An aspartate sits on a helix of YdiV, the anti-FlhC(2)FlhD(4) factor of Salmonella enterica, where a cluster of acidic side chains meets a hydrophobic patch. The nanobody described here is modelled against this site. All structures and outcomes are inferred by computation, and none is measured.

Target sequence: MNSQVNILQGIIEKQFIPYIQPVVDAETERLIGGEVLMRWRKSDKEILTPEKFLQEAECTGLIIRMTCDLLEDIMDKMLPLFINKKICYKFHIAININPGLLNNSDFISKCINFMNVFPEKKMILILEITEREKGSIVRMKKKT

Starting nanobody: EVQLVESGGGLVQAGGSLRLSCVASGIDVRNNYLAWYRQPPGNERDWVATIGKRKRYYADSVKGRFTVSRDNAKNTLYLQMNSLEPEDTATYYCWDAQKAIWGQGTLVTVSS

Structure prediction before any mutation:
Amino acid sequence: MNSQVNILQGIIEKQFIPYIQPVVDAETERLIGGEVLMRWRKSDKEILTPEKFLQEAECTGLIIRMTCDLLEDIMDKMLPLFINKKICYKFHIAININPGLLNNSDFISKCINFMNVFPEKKMILILEITEREKGSIVRMKKKT
Amino acid sequence: EVQLVESGGGLVQAGGSLRLSCVASGIDVRNNYLAWYRQPPGNERDWVATIGKRKRYYADSVKGRFTVSRDNAKNTLYLQMNSLEPEDTATYYCWDAQKAIWGQGTLVTVSS
């Protein structure tokens, strides 16, 4: 079966979800941020990590839509926490992207929107840039 | 050119109602995150309500009394304010997250 068709169907069925790994301040033990890890939940018992689908998503260009949808999901989940003052301090969310996303205007617009919807500019978006090479991943970090 | 213009403010007695409007130009209110903020006299600007793509969000102080909505045909954001209290007295501002732009504000005064 064509892998591109499977990824697109997964997007339509909302199978690509964010896992947020908490980041905690060692001295205060407070939650200060999170690192977003994309997962493909094909079923309750089948959850795939990015190495199983990311290369094809990048080759087909579907990674752009997938990443934008992921940001939207995070906004919807986290906005109530800031609105209801459960988080009233600066908070960071880190996502992994390839360099090509930085040239996509839709992605840039989504990033701007993401940061601006949170009151008092309390949300900081960190873009962790990953360059894929044959057989390896090279990571570079860029703060927005 | 992007512009947000608020209107509908005024003087109202406690328990009354007002509807604020924010007419947008140069942006499309459909599917954008838009918000209402208010600045009470002598105080900082406080968040009031946000309308997103799928959900509407309200500050606890206005839940059940205020409703945010949009009219895509008129490119307008609304804030329906019911059961107004004197502490709702403020200048109300419209905010667009995409362009990071404020309107000029409309004054609401709630008298006892």
């Amino acid at each position: 079966m064509n892998s591109q068709v499977n990824i697109l169907q997964g997007i339509i069925e909302k199978q690509f979800i964010p896992y947020i790994q908490p980041v905690v301040d060692a001295e205060t033990e407070r939650l200060i941020g999170g690192e977003v890890l994309m997962r493909w939940r094909k079923s309750d018992k089948e959850i795939l990590t990015p190495e199983k689908f990311l290369q094809e998503a990048e080759c087909t260009g579907l990674i752009i839509r997938m990443t934008c949808d992921l940001l939207e999901d995070i906004m919807d989940k986290m906005l109530p926490l800031f609105i209801n003052k459960k988080i009233c301090y600066k908070f960071h969310i880190a996502i992994n992207i390839n360099p090509g996303l930085l040239n996509n205007s839709d992605f840039i617009s989504k990033c701007i929107n993401f940061m601006n919807v949170f009151p008092e500019k309390k949300m900081i978006l960190i873009l962790e840039i990953t360059e894929r090479e044959k057989g390896s991943i090279v990571r570079m970090k860029k703060k927005t | 050119e992007v512009q947000l213009v608020e209107s509908g403010g005024g003087l109202v007695q406690a328990g009354g109602s007002l509807r604020l409007s924010c007419v947008a130009s140069g942006i499309d209110v459909r599917n954008n995150y838009l918000a209402w903020y208010r600045q009470p006299p002598g105080n900082e600007r406080d968040w009031v309500a946000t309308i997103g793509k799928r959900k509407r969000y309200y500050a606890d102080s206005v839940k059940g009394r205020f409703t945010v909505s949009r009219d895509n045909a008129k490119n307008t954001l609304y804030l329906q304010m019911n059961s107004l209290e004197p502490e709702d007295t403020a200048t109300y501002y419209c905010w667009d997250a995409q362009k990071a732009i404020w309107g000029q504000g409309t004054l609401v005064t709630v008298s006892s």

Numbering is sequential along each chain and follows no antibody scheme. Initially, binder Tyr33 (CDR1), Arg54 and Tyr57 (both CDR2) converge on that aspartate, target Asp76, while CDR3 lies along the target helix bearing Ser109 and Asn116.

## Round 1

Binder alanine 97, which rests against target Asn116 and Val117 and hydrogen-bonds to Asn116 through its backbone, changes to serine. The prediction flags a possible affinity gain, and the edit is kept. Serine preserves these contacts and adds a hydrogen bond to target Asn113, as does binder Gln98. A small hydroxyl group probably suits this polar spot.

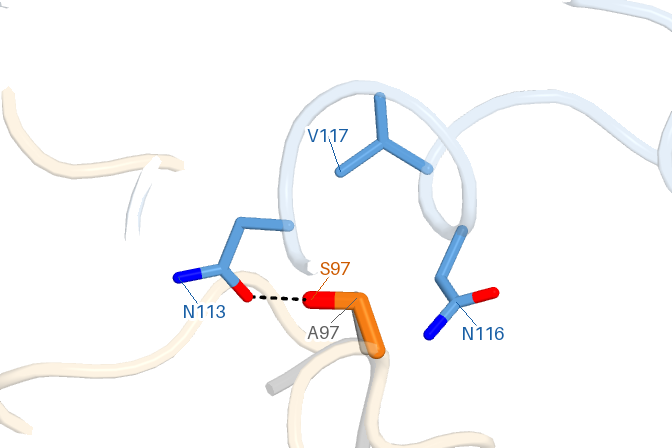
Alanine 97 (gray) to serine (orange), with target Asn113, Asn116 and Val117 (blue). Here and below, any dashes link polar atoms that lie close in one sampled model; the text counts only contacts that most of the models share.

## Round 2

Binder asparagine 32, a CDR1 residue without lasting target contact, changes to glutamine. Predicted binding improves over the best design so far, and the edit carries forward. Glutamine makes no lasting contact either. Binder Tyr33 now reaches target Leu79, while binder Gln98 loses its bonds to Asn113, so the contacts offer no clear explanation.

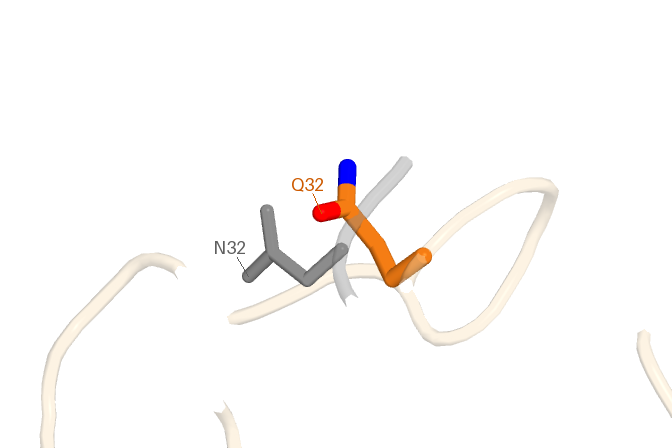
Asparagine 32 to glutamine, with no target residue close enough to draw.

## Round 3

Binder serine 97, which touches target Asn113, Asn116 and Val117, changes to proline. Put simply, this binder is expected to stick far less tightly. The Asn116 and Val117 contacts survive, but the Asn113 bond goes. Since alanine also lacks that bond, proline's rigid ring may carry an additional cost.

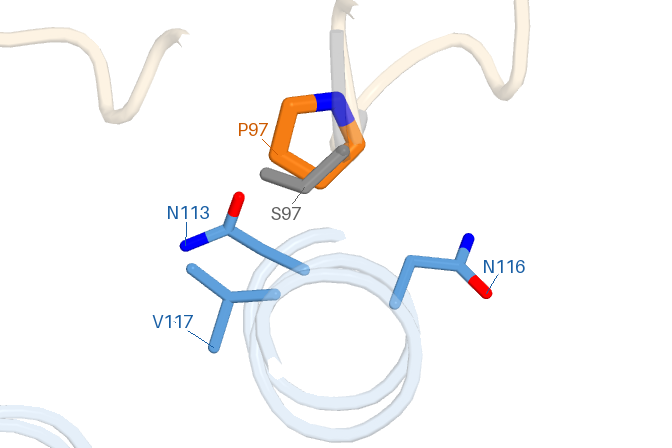
Serine 97 to proline, with target Asn113, Asn116 and Val117.

## Round 4

Binder tyrosine 33, which hydrogen-bonds to target Glu72 and Asp76 and lies against Met75, Leu79 and Val117, changes to arginine. Relative to the best design so far, the modelled interaction is much weaker. In an altered pose, arginine forms salt bridges with both acids but leaves Leu79 and Val117. Charge pairing apparently cannot replace the ring's hydrophobic fit.

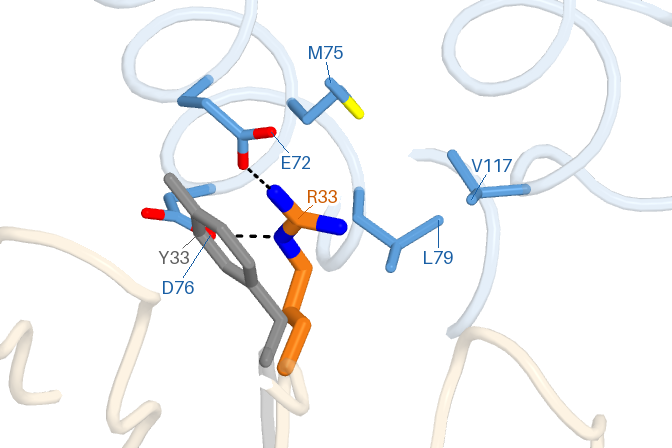
Tyrosine 33 to arginine, the old binder overlaid on the new pose, with target Glu72, Met75 and Asp76.

## Round 5

Binder serine 97, the hydrogen-bond partner of target Asn113, changes to asparagine. A large possible affinity loss is flagged. No reliable pose emerges, so new contacts are unknown, but the amide may be too bulky despite its polarity.

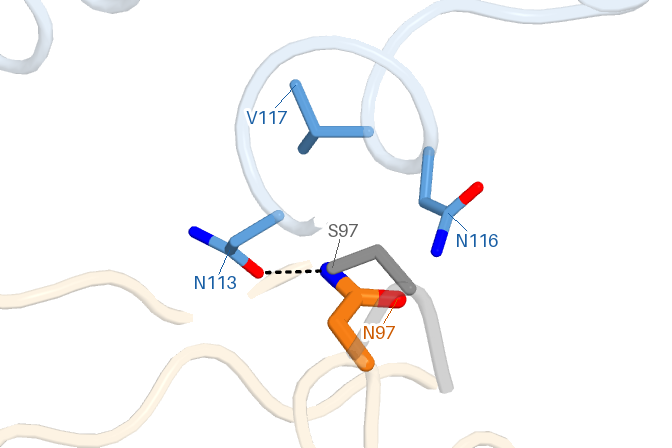
Serine 97 to asparagine, with target Asn113, Asn116 and Val117.

## Round 6

Binder tyrosine 57 changes to leucine, and tryptophan 95 to tyrosine. Tyr57 hydrogen-bonds to target Asp76 and covers Leu79 and Pro80, while Trp95 bonds to the backbone of target Asn116. Computed binding deteriorates sharply versus the best design so far. Tyr95 retains the backbone bond, whereas Leu57 touches only Leu79. Lost ring packing at 57 is a plausible cause, though neither edit is isolated.

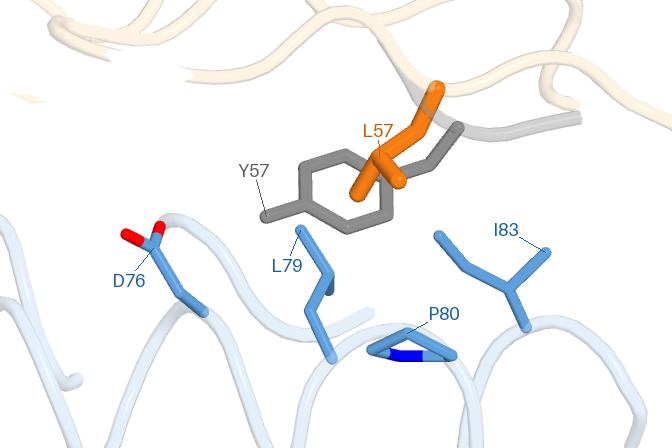
Tyrosine 57 to leucine, with target Asp76, Leu79, Pro80 and Ile83.

## Round 7

Binder tyrosine 33 changes to glutamine, and tyrosine 57 to isoleucine. Both tyrosines contact target Asp76 and Leu79. In short, the binder is predicted to hold far less tightly. It finds no dependable pose. Removing two rings probably strips away much of the packing surface, but their shares cannot be separated.

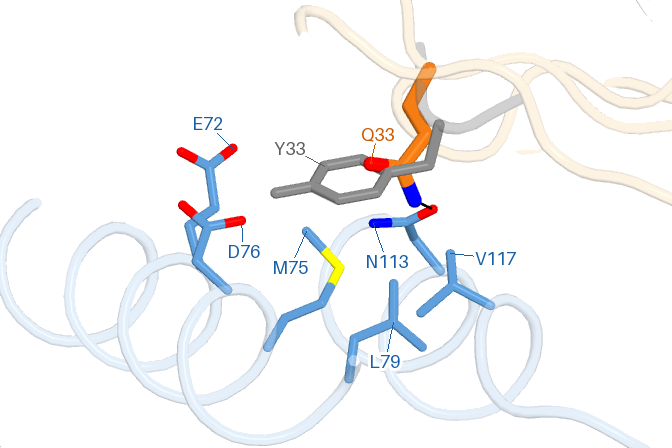
Tyrosine 33 to glutamine, with target Glu72, Met75, Asp76 and Leu79.

## Round 8

Binder serine 97, lodged among target Asn113, Asn116 and Val117, changes to threonine. Compared with the best design so far, the computed interaction is much weaker. The binder cannot be placed with confidence. Threonine keeps a hydroxyl, which suggests that even one branching methyl group crowds this position.

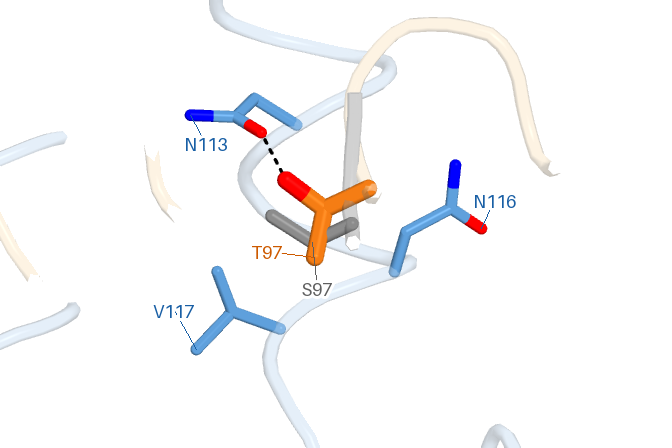
Serine 97 to threonine, with target Asn113, Asn116 and Val117.

## Round 9

Binder alanine 59, which grazes target Ile83 and Asn84, changes to serine, and tryptophan 95, bonded to the target Asn116 backbone, changes to leucine. The pair is flagged for a possible steep drop in affinity. The pose is unresolved. Leucine's side chain cannot donate a hydrogen bond, which may matter, although the serine could also contribute.

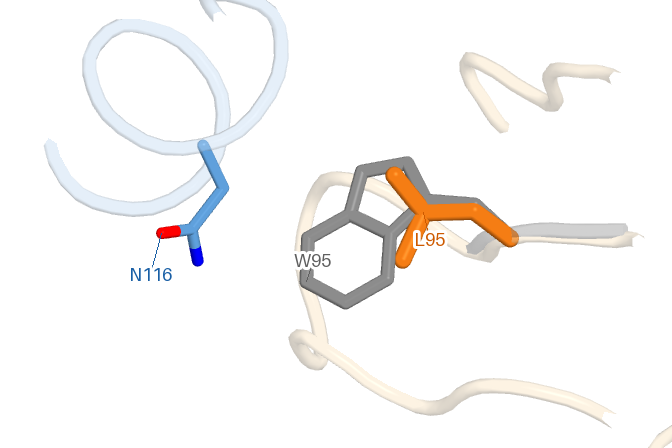
Tryptophan 95 to leucine, overlaid on the earlier pose, with target Asn116.

## Round 10

Binder glutamine 98, which leans on target Ser109 and hydrogen-bonds to its side chain and backbone, changes to glutamate. Predicted binding deteriorates versus the best design so far. Only the side-chain bond remains, probably because a carboxylate cannot donate a hydrogen bond to a backbone carbonyl as an amide can.

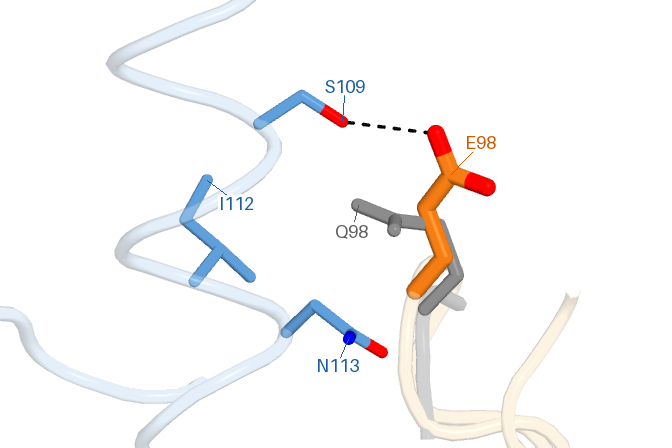
Glutamine 98 to glutamate, with target Ser109, Ile112 and Asn113.

## Round 11

Binder tyrosine 33 changes to valine, and tyrosine 58 to phenylalanine. Tyr33 spans target Glu72, Met75, Asp76, Leu79 and Val117, whereas Tyr58 only brushes target Ile83 and Asn84. Put simply, the modelled binder sticks much less tightly. Val33 reaches Val117 alone, and Phe58 stays peripheral. The contacts implicate position 33, without excluding an effect at 58.

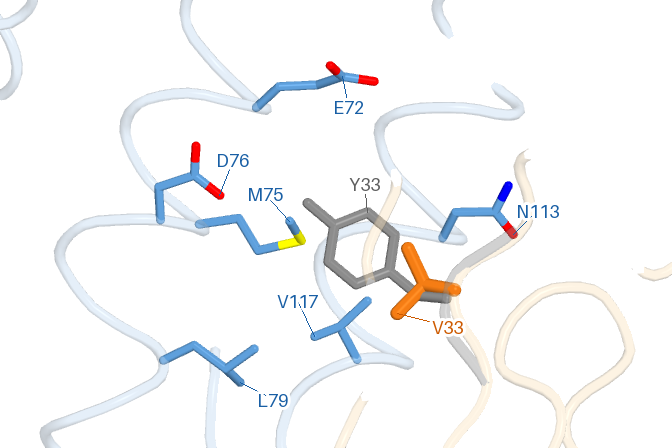
Tyrosine 33 to valine, with target Glu72, Met75, Asp76 and Val117.

## Round 12

Binder serine 97, hydrogen-bonded to target Asn113 and Asn116, changes to arginine. Relative to the best design so far, the predicted interaction is far weaker. No trustworthy pose results, consistent with a long side chain finding little room against the helix.

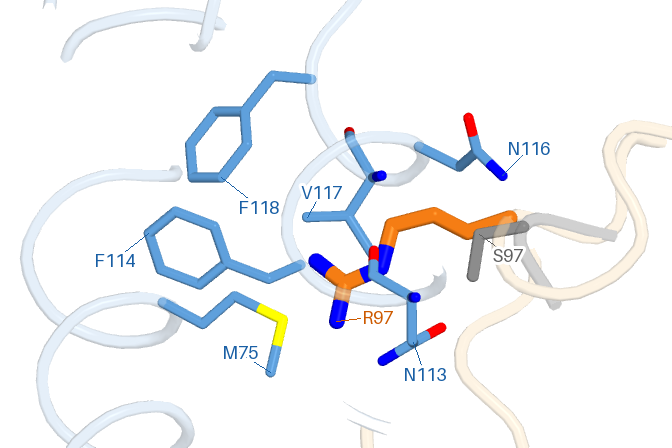
Serine 97 to arginine, overlaid on the earlier pose, with target Met75, Asn113, Asn116 and Val117.

## Round 13

Binder lysine 53, which touches target Glu72 and lies near the similarly charged target Lys110, changes to histidine. The prediction flags little or no affinity change, and lysine stays. Histidine keeps the Glu72 contact, adds a hydrogen bond to it and removes the like-charge pairing. Such gains may count for little if water competes here.

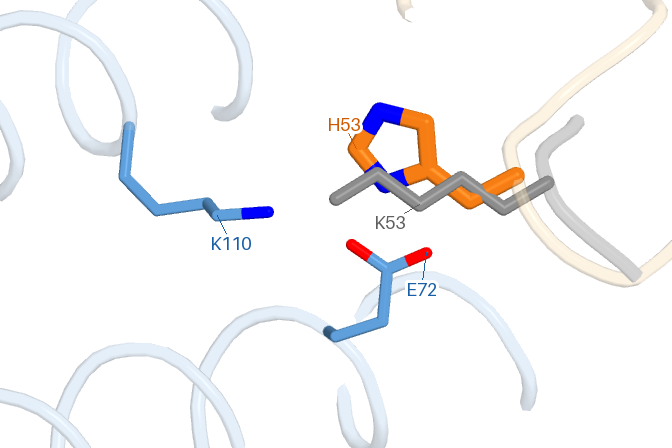
Lysine 53 to histidine, with target Glu72 and Lys110.

## Round 14

Binder tyrosine 57, which contacts target Asp76, Leu79 and Pro80, changes to phenylalanine, and lysine 99, which has no stable contact, changes to asparagine. Computed binding improves over the best design so far, and both edits carry forward. Phe57 loses the Asp76 hydrogen bond yet lies against all three residues, and Asn99 remains unengaged. Target Glu72 trades its hydrogen bond with binder Tyr33 for a salt bridge with binder Arg54. The hydroxyl at 57 seems dispensable, but neither edit can be credited alone.

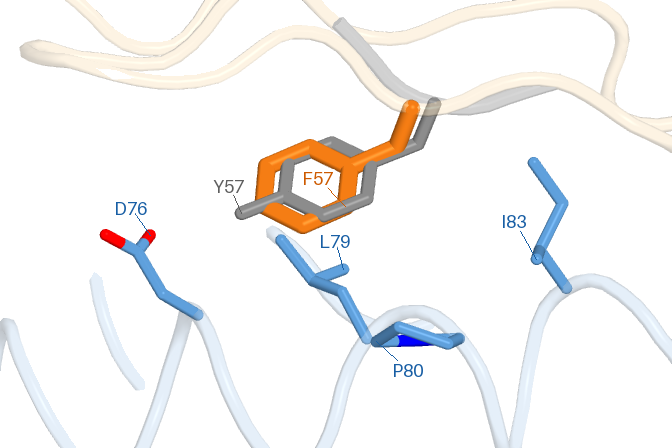
Tyrosine 57 to phenylalanine, with target Asp76, Leu79, Pro80 and Ile83.

## Round 15

Binder lysine 53, now in a salt bridge with target Glu72, changes to proline. In short, the binder is expected to stick about as before, and the edit is not kept. Proline still touches Glu72, and binder Arg54 adds packing there, perhaps offsetting the lost charge.

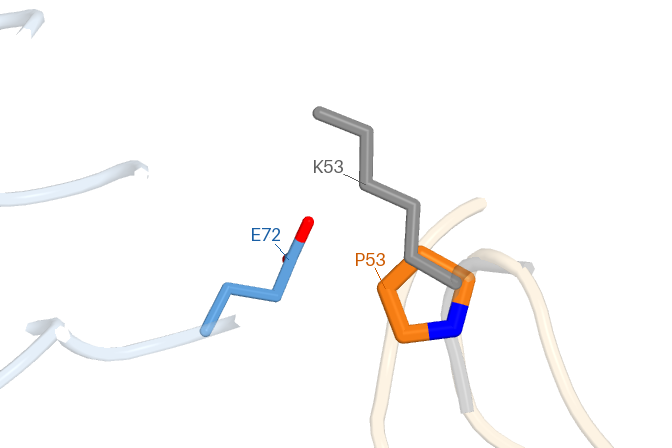
Lysine 53 to proline, with target Glu72.

## Round 16

Binder serine 97, still contacting target Asn113, Asn116 and Val117, changes to arginine in the updated design. Against the best design so far, the modelled interaction is much weaker. The pose is again uncertain, suggesting that the edits at 57 and 99 open no extra space.

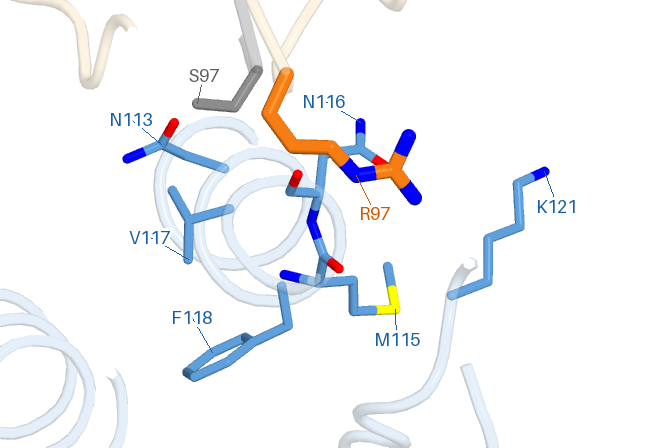
Serine 97 to arginine, overlaid on the earlier pose, with target Asn113, Asn116, Val117 and Lys121.

## Round 17

Binder tyrosine 33, which bonds to target Asp76 and nestles against Glu72, Met75, Leu79 and Val117, changes to glycine. A large possible affinity loss is flagged. Glycine merely skims target Asn113 and Val117, and binder Arg54 loses its Glu72 salt bridge. The missing ring probably leaves a gap between the two target helices.

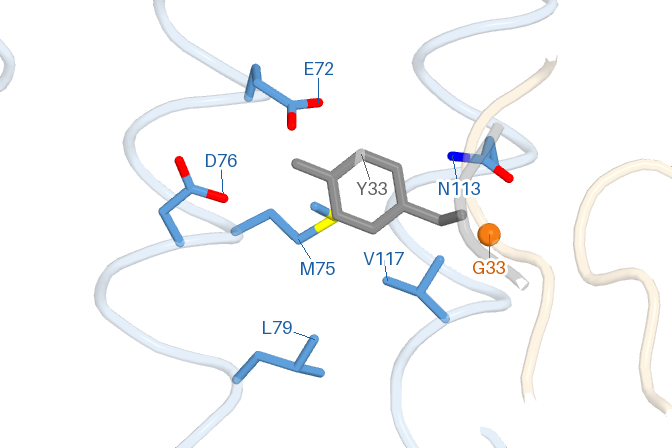
Tyrosine 33 to glycine, with target Glu72, Asp76, Asn113 and Val117.

## The resulting design

The best design overall is: EVQLVESGGGLVQAGGSLRLSCVASGIDVRNQYLAWYRQPPGNERDWVATIGKRKRFYADSVKGRFTVSRDNAKNTLYLQMNSLEPEDTATYYCWDSQNAIWGQGTLVTVSS

It combines asparagine 32 to glutamine, tyrosine 57 to phenylalanine, alanine 97 to serine and lysine 99 to asparagine. Its predicted binding is far better than that of the start, and its interface is modelled with confidence.

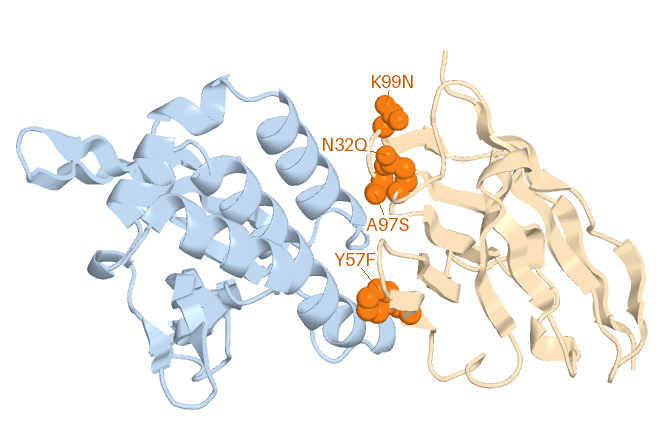
The final complex, with the target pale blue, the binder pale orange and side chains that differ from the start as orange spheres.

Against YdiV, the predictions favor two aromatic rings where acidic and hydrophobic surfaces meet: tyrosine at binder position 33, reaching target Met75, Asp76, Leu79 and Val117, and phenylalanine or tyrosine at 57, over target Leu79 and Pro80. In CDR3, they favor serine at 97 for target Asn113, glutamine at 98 for target Ser109, and retaining tryptophan at 95 as a donor to the target Asn116 backbone. The evidence at 57 and 95 comes only from paired edits. Binder position 53 is permissive, accepting lysine, histidine or proline. The predictions argue against removing either ring, even for a complementary charge at 33, against anything larger than serine at 97, and against an acid at 98.